Varying a nanobody against a Cytophagia IPExxxVDY family protein

The target is an IPExxxVDY family protein from Cytophagia: MKKSKLLIDYEFDFELLGLSASAKGYKLAWELNQVLGIQLVKQPDLVVGFKNNEEKSFSYYAYETQLNRLKMFKNRPSEGDPGKYFLIPEFPHYDFIILAAMEEQYAHQHLIQLIKPIASIQLVASIPLEGLKSKSNFIF

The starting binder is a nanobody (VHH): QLQLVESGGGLVQAGGSLRLSCTASGSVRLQGWFRQGPGKEREFVAYIIVSNGRTYYADSVKGRFTISRDNAKNTLYLQMNSLKSEDTAVYYCAAIEAGRFTGFVWGKGTRVTVSS

Computed backbone of the complex, before any changes:
Amino acid sequence: MKKSKLLIDYEFDFELLGLSASAKGYKLAWELNQVLGIQLVKQPDLVVGFKNNEEKSFSYYAYETQLNRLKMFKNRPSEGDPGKYFLIPEFPHYDFIILAAMEEQYAHQHLIQLIKPIASIQLVASIPLEGLKSKSNFIF
Amino acid sequence: QLQLVESGGGLVQAGGSLRLSCTASGSVRLQGWFRQGPGKEREFVAYIIVSNGRTYYADSVKGRFTISRDNAKNTLYLQMNSLKSEDTAVYYCAAIEAGRFTGFVWGKGTRVTVSS
Repeated sequence: MKKSKLLIDYEFDFELLGLSASAKGYKLAWELNQVLGIQLVKQPDLVVGFKNNEEKSFSYYAYETQLNRLKMFKNRPSEGDPGKYFLIPEFPHYDFIILAAMEEQYAHQHLIQLIKPIASIQLVASIPLEGLKSKSNFIF
Repeated sequence: QLQLVESGGGLVQAGGSLRLSCTASGSVRLQGWFRQGPGKEREFVAYIIVSNGRTYYADSVKGRFTISRDNAKNTLYLQMNSLKSEDTAVYYCAAIEAGRFTGFVWGKGTRVTVSS
């Protein structure tokens, strides 16, 4: 009871963006570094559990300071997946997912405006957390 | 706090040219232009990354507008050529302070009217 109540009360302090993009992850991370003035660094893959005891790994880059966190994930698994598994299954058409947690009031509102001019990005849009079952994948 | 002062707006005939200026009162890492036309939402025009000079343009202005910066004067320019009636808008200078990766600071805007 107490553990499940704490999980229900968890406060999600980040926003999610979905990206449709034609670039590979390392190239897109480099472009984000230029535009945002940050240093995204490749991390060990994120392992996510699925039904039937299946686990899939997802590559991602991360940048974190005391005040700001930004991560970019590939939406499809790193290895041998014929399109069954996604980090955000509700939106299988996004190639990448950006997680952003920033203290500044205007930062989230303007992040899309800063990213959209990157030539390899065809679409960037906010992903609402309300009703998103996969949002717990980003608690790690 | 960071202040942005625009100038150079005015009335110009279609096909004409105009140059906007924007001086920043402090250190910025990114400076650019947005615009808001009558009855429309504010839209991206162009920006430049101060440290390396990389430029980014909205598709609607590519080939007609050129963004540049005089780093010694801390001043951003927008050279607007081949102006069209749809370029009529209030043009807002925008900047991100040095040391921040997002969070635009805005100027008061300068009006550009393109007559046919």

The site centres on two helical stretches of the target, Trp30 to Leu36 and Ala107 to Leu114, with neighbouring strands and loops. It mixes hydrophobic residues, including Val35, Met102, Leu114 and Pro117, with the acidic Glu31 and Glu104. Numbering runs sequentially along each chain and follows no antibody scheme.

Every structure and every verdict on binding here comes from computation, with nothing measured. Each round mutates the working design, the best variant so far, and is compared with it.

Q: What does Y47I, in the framework just before CDR2, do to the starting design?

A: Predicted affinity decreases sharply. The binder's Tyr47 rests against the target's Leu114 and Pro117 and hydrogen bonds to the Leu114 backbone. Isoleucine has neither the ring nor the hydroxyl, which may be why the variant cannot be placed reliably on the target.

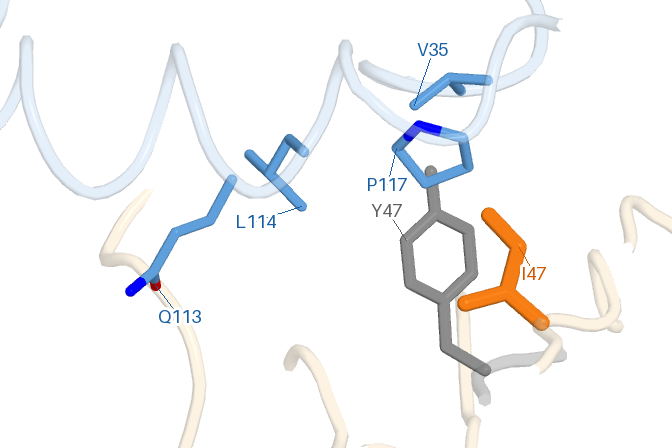
Y47I is shown with the old side chain in gray, the new one in orange, and the target's Val35, Gln113, Leu114 and Pro117 in blue. Each close-up shows one of several predicted models, with close polar atoms joined by dashes; the description keeps to bonds found in a majority of the models.

Q: How does a polar residue fare there, with Y47Q?

A: Again there is a large decrease in predicted affinity, and no trustworthy binding mode emerges. Glutamine can donate a hydrogen bond, so that ability alone seems insufficient without tyrosine's reach and flat surface.

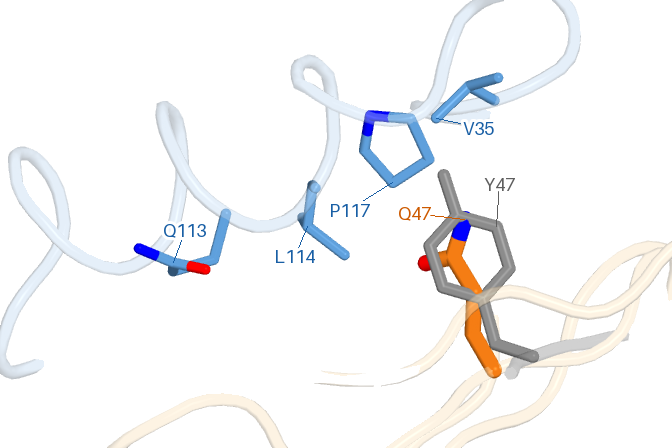
Y47Q appears beside the target's Val35, Gln113, Leu114 and Pro117.

Q: What comes of R29W+T102D, in CDR1 and CDR3?

A: The pair decreases predicted affinity and is dropped. The binder's Arg29 hydrogen bonds to the target backbone at Val35 and Leu36, whereas tryptophan bonds at Gln34 and Val35. The binder's Thr102 lies against the target's Met102 and Leu114, while aspartate meets Asn68 and approaches the like-charged Glu103. Lost packing and repulsion are plausible costs, but either mutation could be responsible.

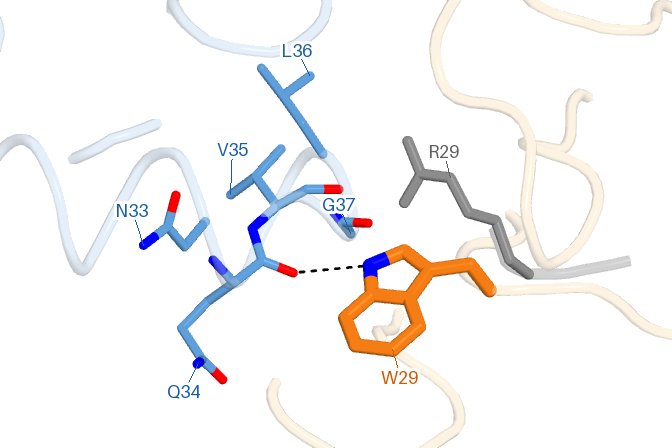
R29W is drawn with the target's Asn33 through Gly37.

Q: What happens with N52Y in CDR2?

A: Predicted affinity decreases steeply. The binder's Asn52 hydrogen bonds to the target's Gln34. Tyrosine may be too bulky here, though the modelled complex is too uncertain to show it.

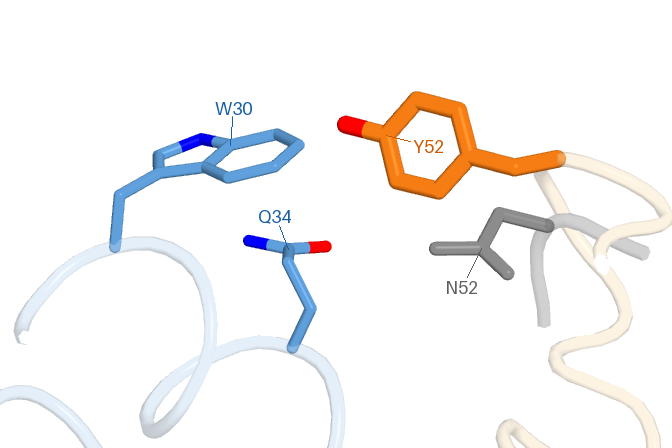
N52Y is seen with the target's Trp30 and Gln34.

Q: And R29V+T102I, which makes both loop positions hydrophobic?

A: This round brings a large decrease in predicted affinity, with no dependable structure to inspect. Valine cannot reproduce the side-chain hydrogen bonds from the binder's Arg29 to the target backbone. That is a possible cause, although the isoleucine may contribute too.

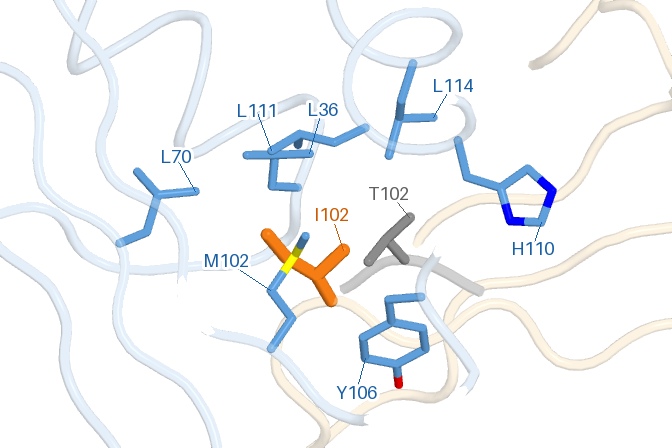
T102I is shown among target residues including Leu36, Met102, His110 and Leu114.

Q: What is the effect of G103D in CDR3?

A: Predicted affinity increases, and this becomes the working design. The binder's Gly103 only grazes the target's Glu104 and His110, while aspartate packs against Glu104 despite their shared negative charge. Nearby, the binder's Phe101 gains a backbone hydrogen bond to that glutamate and contact with the target's Tyr63, though some other CDR3 contacts disappear. Replacing flexible glycine may settle the loop in a shape that outweighs the repulsion.

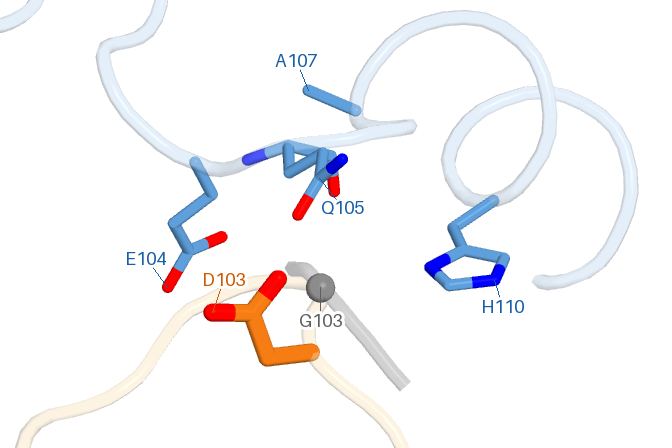
G103D appears with the target's Glu104, Gln105, Ala107 and His110.

Q: How does the design respond to L30M in CDR1?

A: Its predicted affinity decreases greatly. The binder's Leu30 touches the target's Leu114, and the methionine variant finds no convincing placement. Both side chains are hydrophobic, so leucine's compact, branched shape may be what matters.

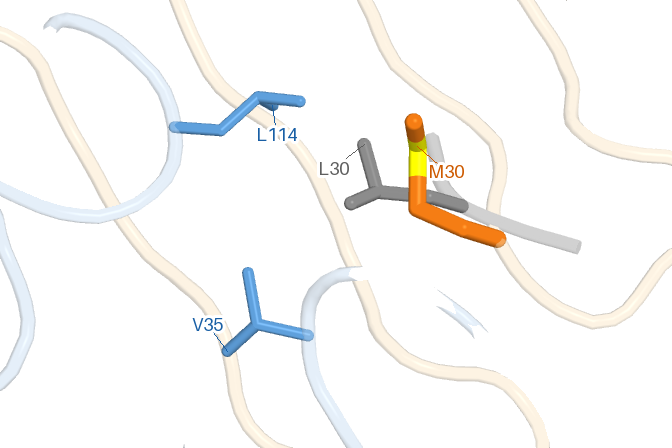
L30M is drawn beside the target's Val35 and Leu114.

Q: Where does F101I, in CDR3, lead?

A: To an increase in predicted affinity, so it is carried forward. Like phenylalanine, the binder's Ile101 contacts the target's Ile38, Asn68 and Met102 and makes a backbone hydrogen bond to Glu104. It gives up packing against the target's Tyr63 and Glu104 but reaches Leu36. The smaller, branched side chain may fit this largely hydrophobic patch more closely.

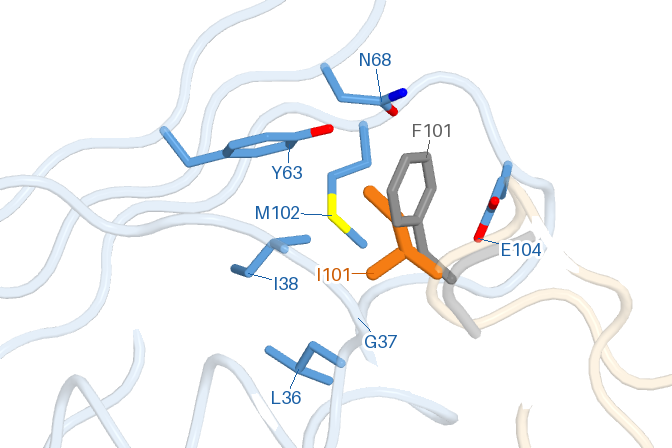
F101I is shown among target residues including Leu36, Ile38, Tyr63, Asn68 and Met102.

Q: On this new background, what does the framework mutation Y47V do?

A: Predicted affinity decreases drastically, leaving the binding mode unresolved. In the working design, Tyr47 packs against the target's Val35 and Leu114 and still bonds to the Leu114 backbone. Valine joins isoleucine and glutamine in suggesting that this position needs tyrosine's combination of ring and hydroxyl.

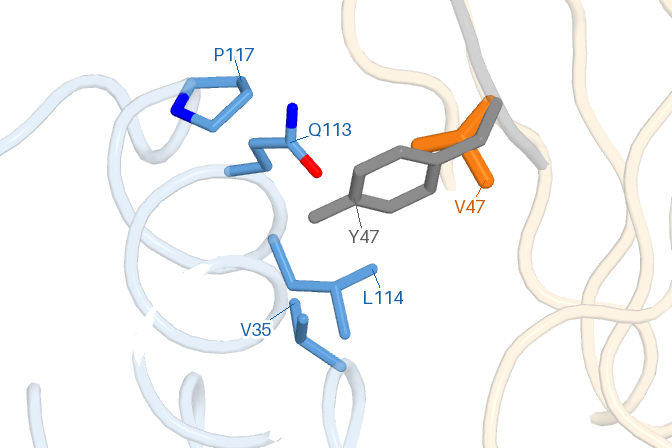
Y47V is laid onto the earlier design's pose, beside the target's Val35, Gln113, Leu114 and Pro117.

Q: What about T102V alone in CDR3?

A: Predicted affinity is essentially unchanged, and threonine stays. The similarly shaped valine loses a side-chain hydrogen bond to the target's Glu104 but keeps the backbone bonds to Glu104 and His110. It also adds packing against the target's Glu104 and Ala107, which may compensate.

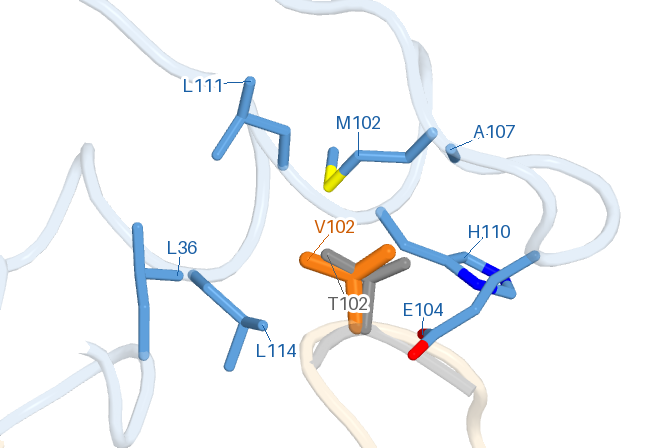
T102V is seen with target residues including Glu104, Ala107, His110 and Leu114.

Q: How does Y56W, at the end of CDR2, compare?

A: It causes a large decrease in predicted affinity. The binder's Tyr56 hydrogen bonds to the target's Glu31 and packs against Glu31, Val35, Pro117 and Ile118. Tryptophan retains only Val35 and Pro117, and the binder's Arg54 also loses its salt bridge to the target's Glu31. The larger ring, lacking a hydroxyl, seems to disrupt this polar cluster.

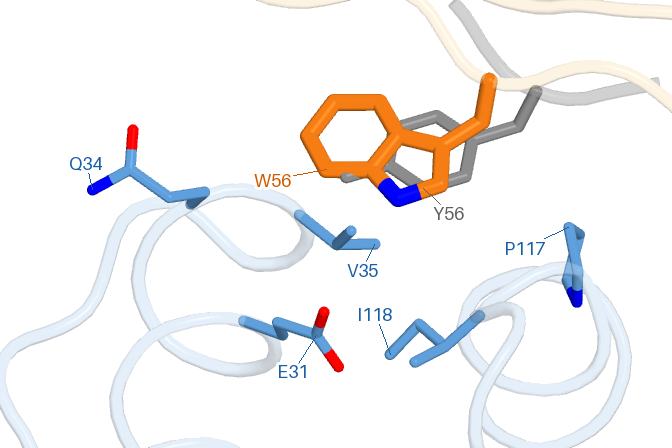
Y56W appears with the target's Glu31, Gln34, Val35, Pro117 and Ile118.

Q: What follows from N52L+A98P, in CDR2 and CDR3?

A: Predicted affinity increases, and both mutations enter the working design. The binder's Leu52 trades asparagine's hydrogen bond for packing against the target's Trp30 and Gln34. Binder position 98 makes no lasting target contact before or after, though proline could stiffen the loop. Neither mutation can be credited separately. The gain comes despite a lost salt bridge between the binder's Arg100 and the target's Glu104.

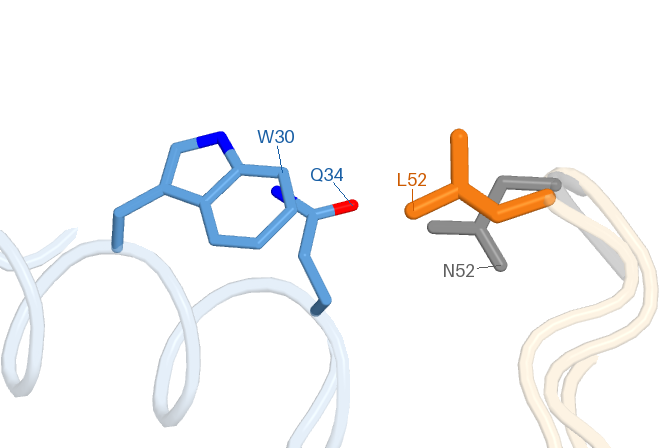
N52L is drawn next to the target's Trp30 and Gln34.

Q: What does shortening a CDR2 side chain with R54S do?

A: Predicted affinity holds about level, so the working design stands. The binder's Arg54 leans on the target's Trp30 and forms a salt bridge with Glu31, while serine maintains no contact. The contacts do not explain why this costs so little.

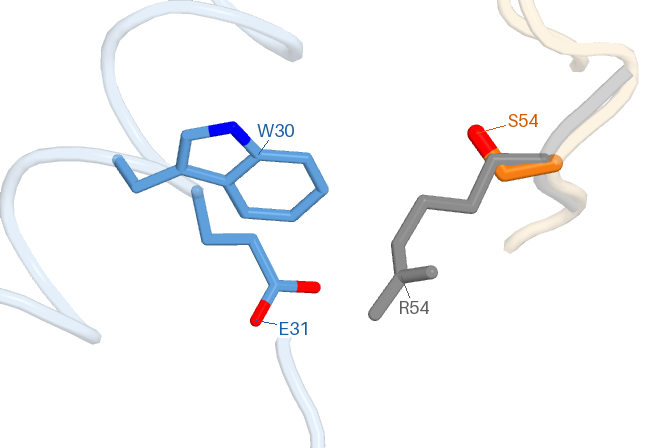
R54S is shown with the target's Trp30 and Glu31.

Q: How does the CDR3 pair T102V+F104L fare?

A: There is little change in predicted affinity, and neither mutation is kept. The binder's Val102 again lacks the side-chain bond to the target's Glu104 but adds packing against the target's Met102 and Ala107. At binder position 104, leucine keeps phenylalanine's contact with the target's His110 and loses Leu114. Small gains and losses may cancel.

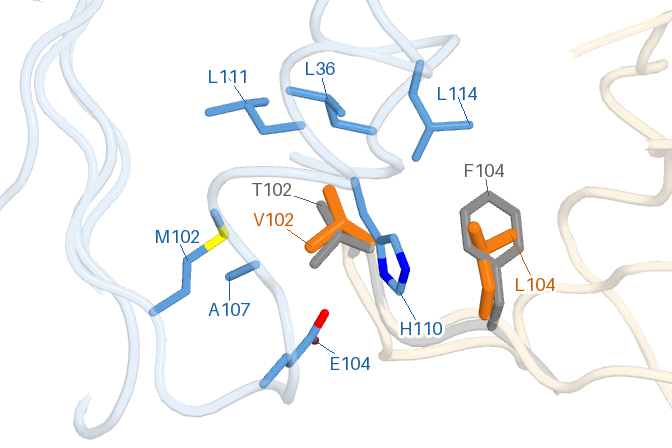
T102V+F104L is seen among target residues including Met102, Ala107, His110 and Leu114.

Q: What is the result of R29Q+T102A, in CDR1 and CDR3?

A: Predicted affinity decreases sharply. The binder's Gln29 merely brushes the target's Leu36 and Gly37, without arginine's hydrogen bonds to the backbone. The binder's Ala102 loses the bonds to the target's Glu104 and the packing against Leu111 and Leu114, and its neighbour Ile101 loses contacts too. Both loops appear to loosen, so the cost cannot be assigned to one mutation.

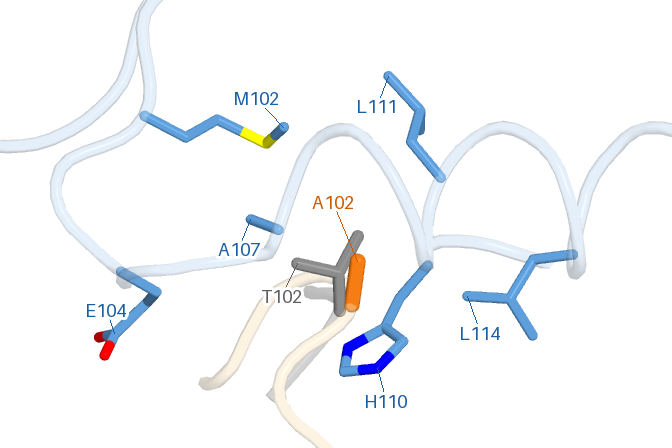
T102A is drawn with target residues including Glu104, Ala107, His110, Leu111 and Leu114.

The best design of the series carries N52L+A98P+F101I+G103D, and its predicted affinity is far higher than the start's: QLQLVESGGGLVQAGGSLRLSCTASGSVRLQGWFRQGPGKEREFVAYIIVSLGRTYYADSVKGRFTISRDNAKNTLYLQMNSLKSEDTAVYYCAAIEPGRITDFVWGKGTRVTVSS

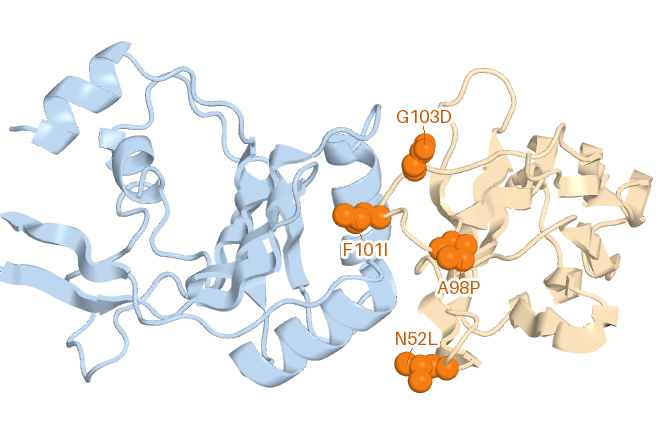
The whole final complex shows the target in pale blue, the binder in pale orange, and the side chains that differ from the start as orange spheres.

For this target, the predictions favor close hydrophobic packing edged with hydrogen bonds. The binder's Tyr47 and Leu30 cover the target's Leu114, and the binder's Tyr56 spans the target's Glu31, Val35 and Pro117. Every replacement tried at these positions is very costly. The binder's Arg29, bonded to the target backbone, also looks worth keeping, although it is only ever changed alongside position 102.

In the binder's CDR3, the predictions prefer isoleucine to phenylalanine at 101 and aspartate to glycine at 103, with a small branched threonine or valine at 102. In CDR2 they favor leucine at 52 against the target's Trp30, at least when paired with the binder's Pro98. The salt bridges from the binder's Arg54 and Arg100 appear dispensable.

The predictions argue against tyrosine at binder position 52 and, less certainly, aspartate, alanine or isoleucine at 102. They also disfavor the seemingly conservative L30M and Y56W, which suggests that a side chain here must match the target in shape as well as in chemistry.